Designing a minibinder against holo-[acyl-carrier-protein] synthase

An exposed β-sheet poses a mixed chemical problem: a binder must cover nonpolar side chains without stranding the polar groups between them, which lose their water on burial. This site on the holo-[acyl-carrier-protein] synthase of Bifidobacterium scardovii was largely such a surface, with valines and leucines set among serines and histidines, and charged residues nearby.

Target sequence: MMHGLGHDVVDLAAFASQLTEPGSRMRGLFSPRELRQAVARAAQKNDGEAVHLAAKWAGKEAVLKAWCEALSLAGYELPYTIDDFPWSQVEILDDSHGVPRVVLVSDAQRRFSESMVPLRRSGPASSPRFQWHLSLSHDGPVASAVAVLSSE

The starting design, a helical minibinder of 92 residues: SSYKEYYANYFFSSSSSDTEFMKNLADSLASFAKRLFKVVKDESDAELIKKFIKQLEKKLKAAEKGDDSEFAKAEKKILKAIIKVLKEVLKQ

Predicted structure:
Amino acid sequence: MMHGLGHDVVDLAAFASQLTEPGSRMRGLFSPRELRQAVARAAQKNDGEAVHLAAKWAGKEAVLKAWCEALSLAGYELPYTIDDFPWSQVEILDDSHGVPRVVLVSDAQRRFSESMVPLRRSGPASSPRFQWHLSLSHDGPVASAVAVLSSE
Amino acid sequence: SSYKEYYANYFFSSSSSDTEFMKNLADSLASFAKRLFKVVKDESDAELIKKFIKQLEKKLKAAEKGDDSEFAKAEKKILKAIIKVLKEVLKQ
């Protein structure tokens, strides 16, 4: 069962410019694991870390949109305000095969699990598994992401 | 694997100078399409995809009225590719 879909596109030149501005706090949008992975990918691909962070940022935005849609369709609101959304706790990480995955940690993981309770199948014995499906790309001047929230 | 080849051949059959740009996008979308074929089960899932296609078509229409920057050109190609993949998922 599908619950929500989201899409985002990031201008790589604009993102890189903002990331390198003196006093920029954009690195705080990412977890230490995401920052380390972006550095490692930049070294492997012989490009800059900014393009890999832009792809992760597109992924985070797509996930937020899919989460918001799932709740909205069920008549609920996201359990965060715009100012308190924990971007670094919505991790976009490559697995051992290079496939991007969504990992919710800390408060984001807890509030996601709680927000999904009313979307579960009926019956107290039902415990559906919620899954994220993610497509990331960066090519030329853009980074792009599509996210889908589903359950069994 | 068969979906990866299918989408790669589909995009390359268009034959243009943009074919190499679309190659990386096709690889990214192939695995995503395979997962969506497994997830879409019923009419409610299909209606959600149709709603999302309409949202992307609105974005594409707005981008077509915008400038001719390299970003805008790439954005339009990505939106077209995503819309195409989603429409193929609906045909199952």

Every structure and every effect on binding described here was computed, not measured. Each variant was compared with its parent, the best design up to that point. Residues belong to the binder unless identified as the target's.

1. The first variant changed V to K at position 39 and F to Y at position 71. V39, in helix 2, had rested on target M2 and H133, and F71, in helix 4, on target V9, D11 and V142. Predicted binding was far weaker, and no reliable bound arrangement emerged. Adding a charge or a hydroxyl at a packed position may have been costly, but the two effects could not be separated.

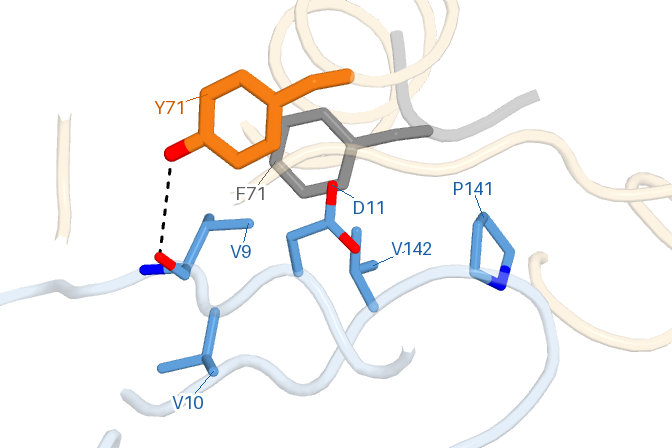
F to Y at position 71, with the old side chain gray, the new one orange and target V9, V10, D11, P141 and V142 blue. Here and below, any dashes link polar atoms that lie close in one sampled model; a bond that most other predictions lack is treated as absent in the text.

2. Helix 4 received E to L at position 70 and A to V at position 74. E70 had grazed target P141, while A74 lay against target P141 and V142. The pair was predicted to destabilize the complex. L70 settled onto target P141 and V74 kept alanine's partners, but F32 and R35 lost their packing with target H133. Those distant losses may have outweighed the local gain.

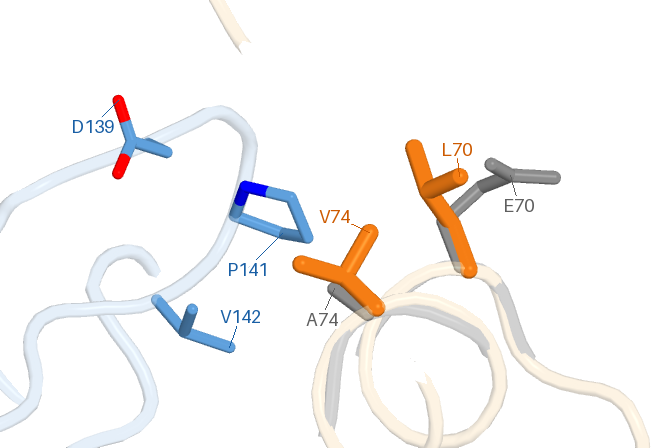
A to V at position 74 and E to L at position 70, beside target D139, P141 and V142.

3. This variant combined D to E at position 45, E to D at position 70 and L to M at position 79. D45, in helix 3, had contacted target M1 and M2 and hydrogen-bonded to the latter's backbone; E70 and L79 only brushed target P141 and H7, respectively. By the model, it was far less likely to bind. It could not be placed with confidence, so the cost of these conservative substitutions went unexplained.

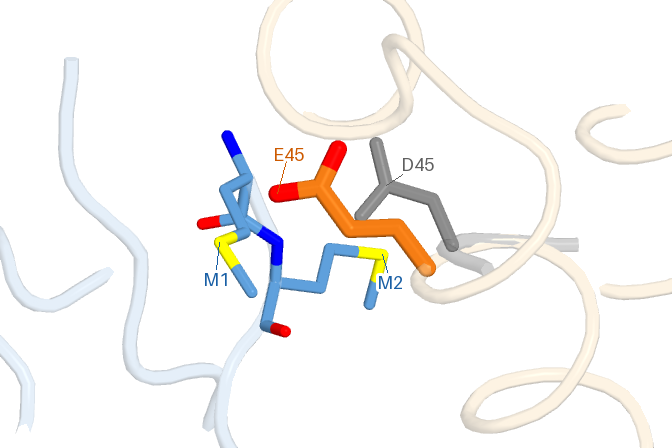
D to E at position 45 near target M1 and M2, with the variant overlaid on the parent's pose.

4. Helix 3 took L to R at position 56 and K to S at position 59. L56 had leaned on target H7, and K59 sat near the like-charged target K65. Predicted binding became much weaker. R56 formed a salt bridge with target E69 and a hydrogen bond to the backbone of target L5, while S59 made no lasting contact. The binder shifted and both S28 and F32 lost contacts, suggesting that the new interactions came at helix 2's expense.

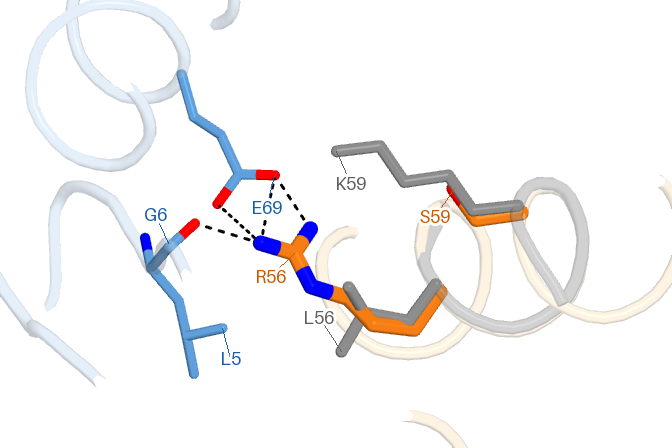
L to R at position 56 and K to S at position 59, with target L5, G6 and E69 and the parent overlaid on the new pose.

5. A to V at position 74 was tested alone, again replacing the alanine against target P141 and V142. The variant was less likely to bind, by the model. Valine kept both partners, but the binder moved and F52 lost target V146. A β-branched side chain probably fitted this helical position poorly.

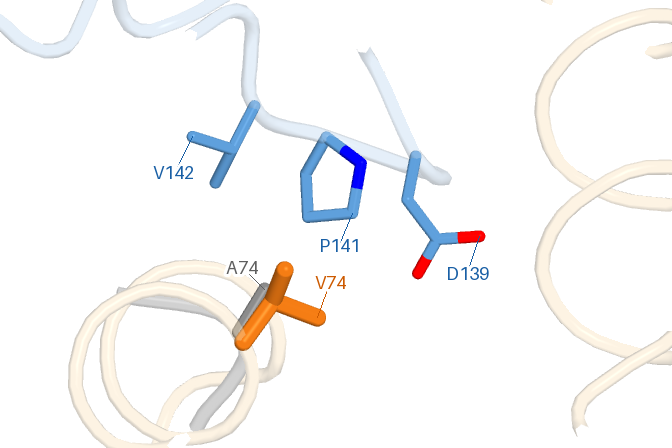
A to V at position 74, with target D139, P141 and V142.

6. Next came L to D at position 25, R to Q at position 35 and L to P at position 48. L25 had skimmed target S137, R35 lay on target H133 near target R101, and L48 covered target M2, H3 and L5. Predicted binding was about unchanged, and the parent was kept. D25 hydrogen-bonded to the backbone of target H138, Q35 retained target H133, and P48 held only target M2. Gains and losses may have cancelled in the shifted complex.

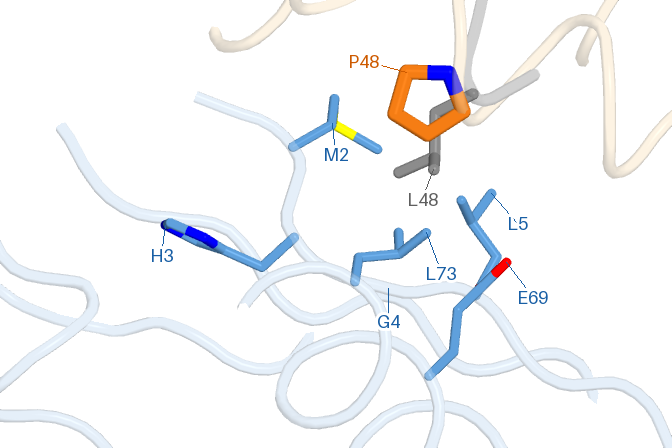
L to P at position 48, among target M2, H3, L5, E69 and L73.

7. F to S at position 32 replaced a helix 2 ring that had spanned target H133, L134, S135, V146 and V148. This was predicted to destabilize the complex severely, and no dependable placement was found. Serine was presumably too small and polar to cover that stretch of sheet.

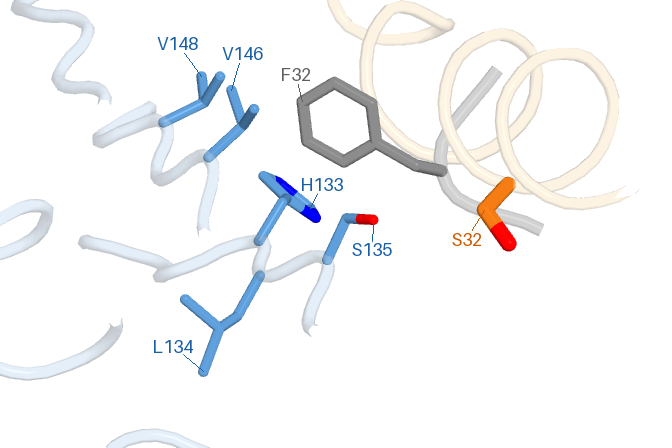
F to S at position 32, overlaid on the parent's pose, with target H133, L134, S135, V146 and V148.

8. F to G at position 21 removed a helix 2 ring that had rested against target D139. Predicted binding was stronger, and this variant became the parent. G21 only grazed target H138 and D139, while R35 exchanged its packing on target H133 for a hydrogen bond to the backbone of target L134. The ring may have been shielding a carboxylate from water for little return.

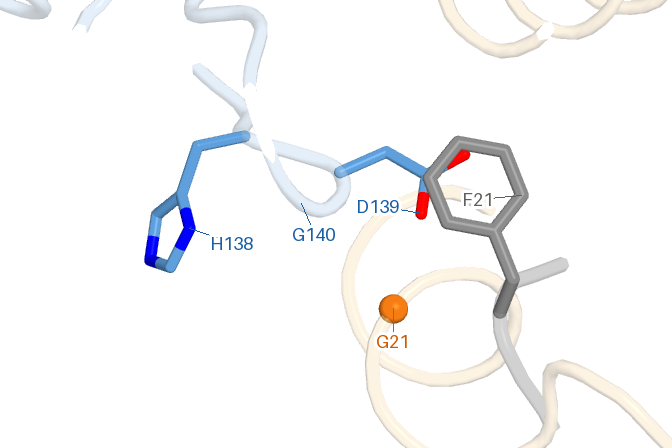
F to G at position 21, beside target H138, D139 and G140.

9. G to A at position 21 was paired with D to H at position 45. G21 had lightly touched target H138 and D139; D45 had held target M1 and M2. The model rated binding far less likely and gave no trustworthy complex. Losing D45's hydrogen bond to the target backbone was a plausible cause, although the alanine could have contributed.

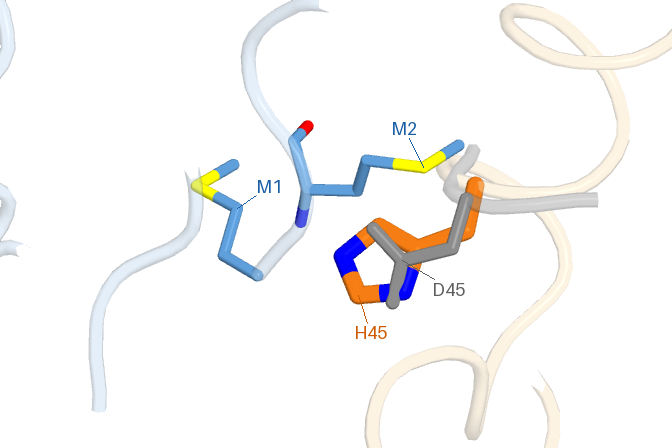
D to H at position 45, with target M1 and M2.

10. This variant carried R to K at position 35, Q to F at position 55 and I to E at position 82. R35 had bonded to the backbone of target L134, Q55 brushed target E69, and I82, in helix 4, sat on target V146. Predicted binding was much weaker. K35 lost the backbone bond, F55 found no steady partner, and K51's salt bridge to target E69 disappeared. E82 hydrogen-bonded to target H7, though its charge beside target V146 may have been costly.

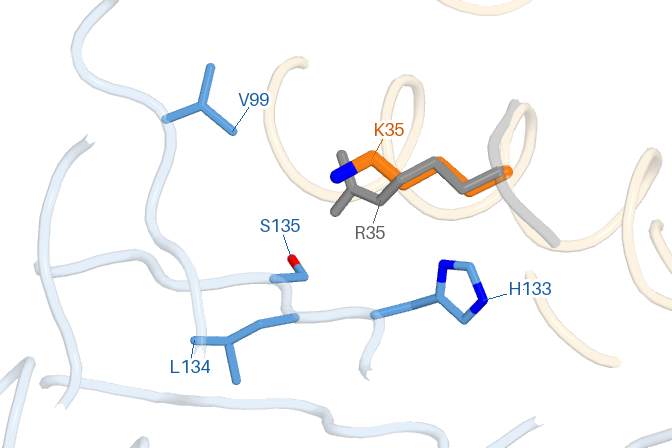
R to K at position 35, near target V99, H133, L134 and S135.

11. S to V at position 28 accompanied F to Y at position 71. S28 had hydrogen-bonded to target S135 and the backbone of target L136; F71 lay on target D11, P141 and V142. Together they were predicted to destabilize the complex. The binder shifted, with V28 making only glancing contact and Y71 resting on target V9, D11 and V142. Losing serine's hydroxyl was a likely reason, but the tyrosine could not be ruled out.

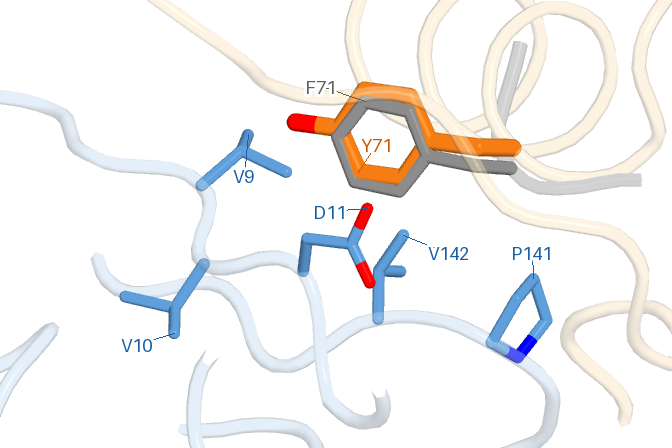
F to Y at position 71, with target V9, D11, P141 and V142.

12. The substitutions were F to L at position 32, D to E at position 45 and K to E at position 51. F32 had covered target H133, S135, V146 and V148, D45 held target M1 and M2, and K51 paired with target E69. Binding became far less likely, by the model. E45 preserved aspartate's contacts in a shifted complex, but L32 reached only target V146 and E51 lost the salt bridge. Reduced coverage and the reversed charge were therefore the likelier causes.

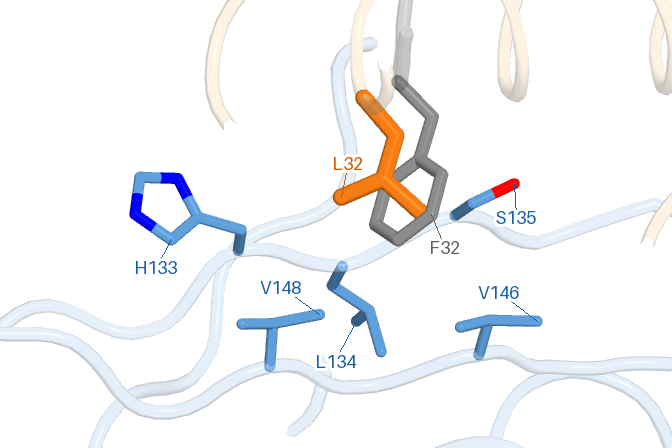
F to L at position 32, with target H133, L134, S135, V146 and V148.

13. L to Y at position 36 came with L to I at position 48 and L to N at position 79. L36 had touched target V148, L48 covered target M2, H3 and L5, and L79 skimmed target H7. The prediction was for much weaker binding. Y36 hydrogen-bonded to target S150, I48 traded target L5 for L73, and N79 remained marginal. The binder moved and S28 and R35 lost their hydrogen bonds, which probably outweighed the new one.

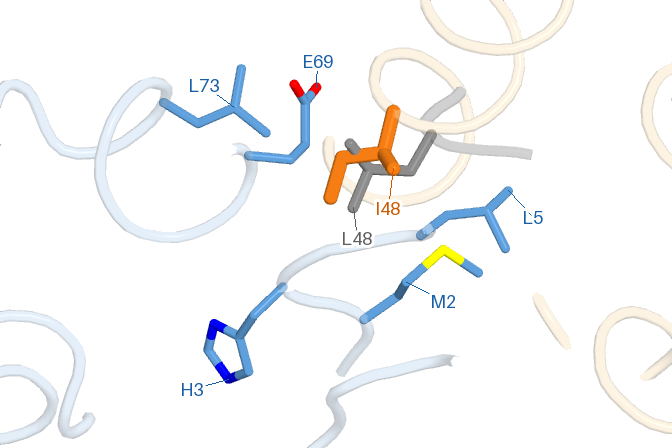
L to I at position 48, among target M2, H3, L5, E69 and L73.

14. K to Y at position 59 removed the positive charge near target K65. The substitution was predicted to destabilize the complex. Y59 made no persistent contact with the target. Removing an apparent repulsion was thus no guarantee of improvement, and the contacts did not explain the loss.

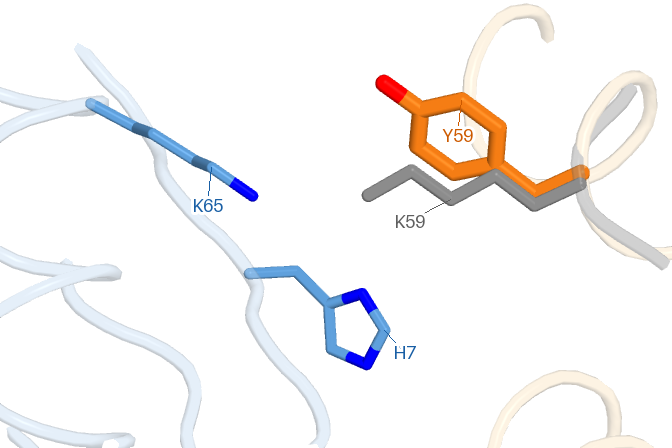
K to Y at position 59, near target H7 and K65.

15. This variant joined M to L at position 22, A to H at position 74 and E to Y at position 75. M22 had grazed target D139, A74 lay on target P141 and V142, and E75 on target V9. The set was predicted to stabilize the complex and was carried forward. L22 stayed peripheral, H74 met target D139 and P141, Y75 covered target V9, and I82 gained target H7. Tyrosine plausibly suited a valine neighbour better than glutamate did, and histidine offered reach without β-branching, but neither was tested alone.

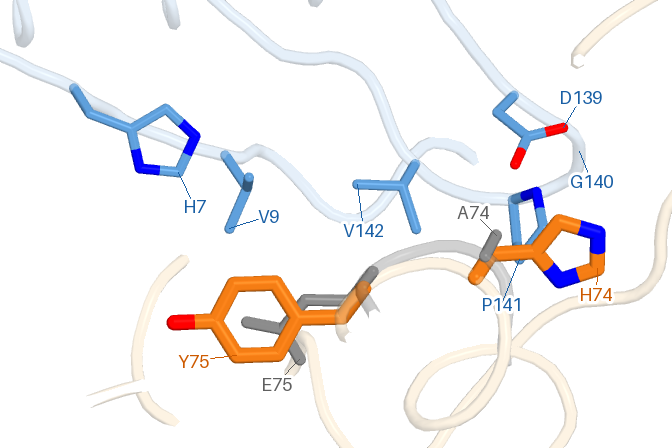
A to H at position 74 and E to Y at position 75, with target V9, D139, P141 and V142.

16. S to H at position 13 was combined with I to Q at position 82. S13, in helix 1, had no steady target contact, while I82 rested on target H7 and V146. Predicted binding was stronger, and both substitutions were kept. H13 likewise found no partner, but Q82 hydrogen-bonded to target H7 and S144 while staying against target V146. The binder shifted, and K59 also bonded to target H7. Glutamine seemed the likelier contributor, perhaps satisfying polar groups without the charge that glutamate had brought there.

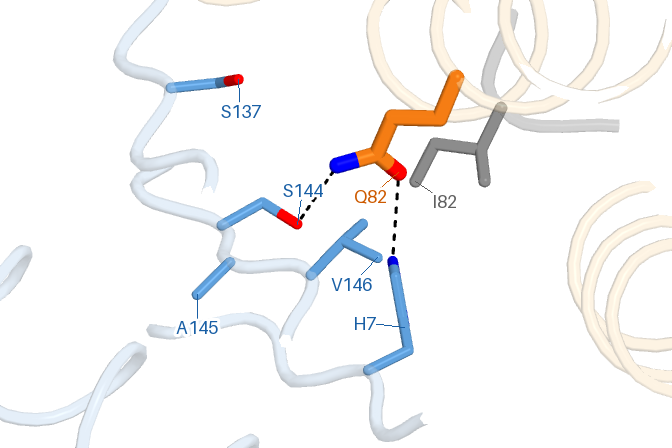
I to Q at position 82, with target H7, S137, S144, A145 and V146.

That last variant was the best overall, with predicted binding far stronger than the starting design's and a confidently modelled interface. It differed from the start by carrying H13, G21, L22, H74, Y75 and Q82.

Final sequence: SSYKEYYANYFFHSSSSDTEGLKNLADSLASFAKRLFKVVKDESDAELIKKFIKQLEKKLKAAEKGDDSEFAKHYKKILKAQIKVLKEVLKQ

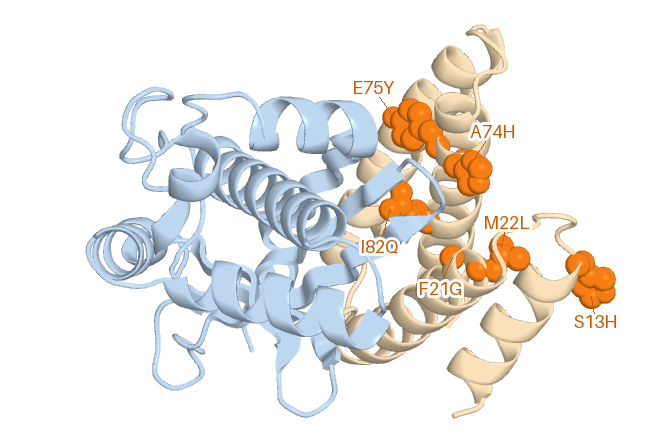
The final complex, with the target pale blue, the binder pale orange and side chains that differ from the start as orange spheres.

The predictions favored broad nonpolar coverage of the sheet, supported by well-placed hydrogen bonds. The clearest need was a large hydrophobic side chain at position 32, where phenylalanine spanned target H133 to S135, V146 and V148. L36, V39, L48, I49, F52, L56, F71 and I78 extended the packing. Among the polar contacts, S28, R35 and D45 bonded to the target backbone, K51 paired with target E69, and a neutral amide at position 82 linked target H7 and S144. Near target D139 and P141, the model preferred glycine to phenylalanine at position 21, and favored a combination that put histidine at 74 and tyrosine at 75, the latter on target V9.

Single substitutions argued against serine at position 32, valine at 74 and tyrosine at 59. Less directly, the combined variants argued against adding charge at packed positions 39, 56 and 82, reversing it at 51, or gaining a new contact at the price of helix 2's hydrogen bonds to the sheet.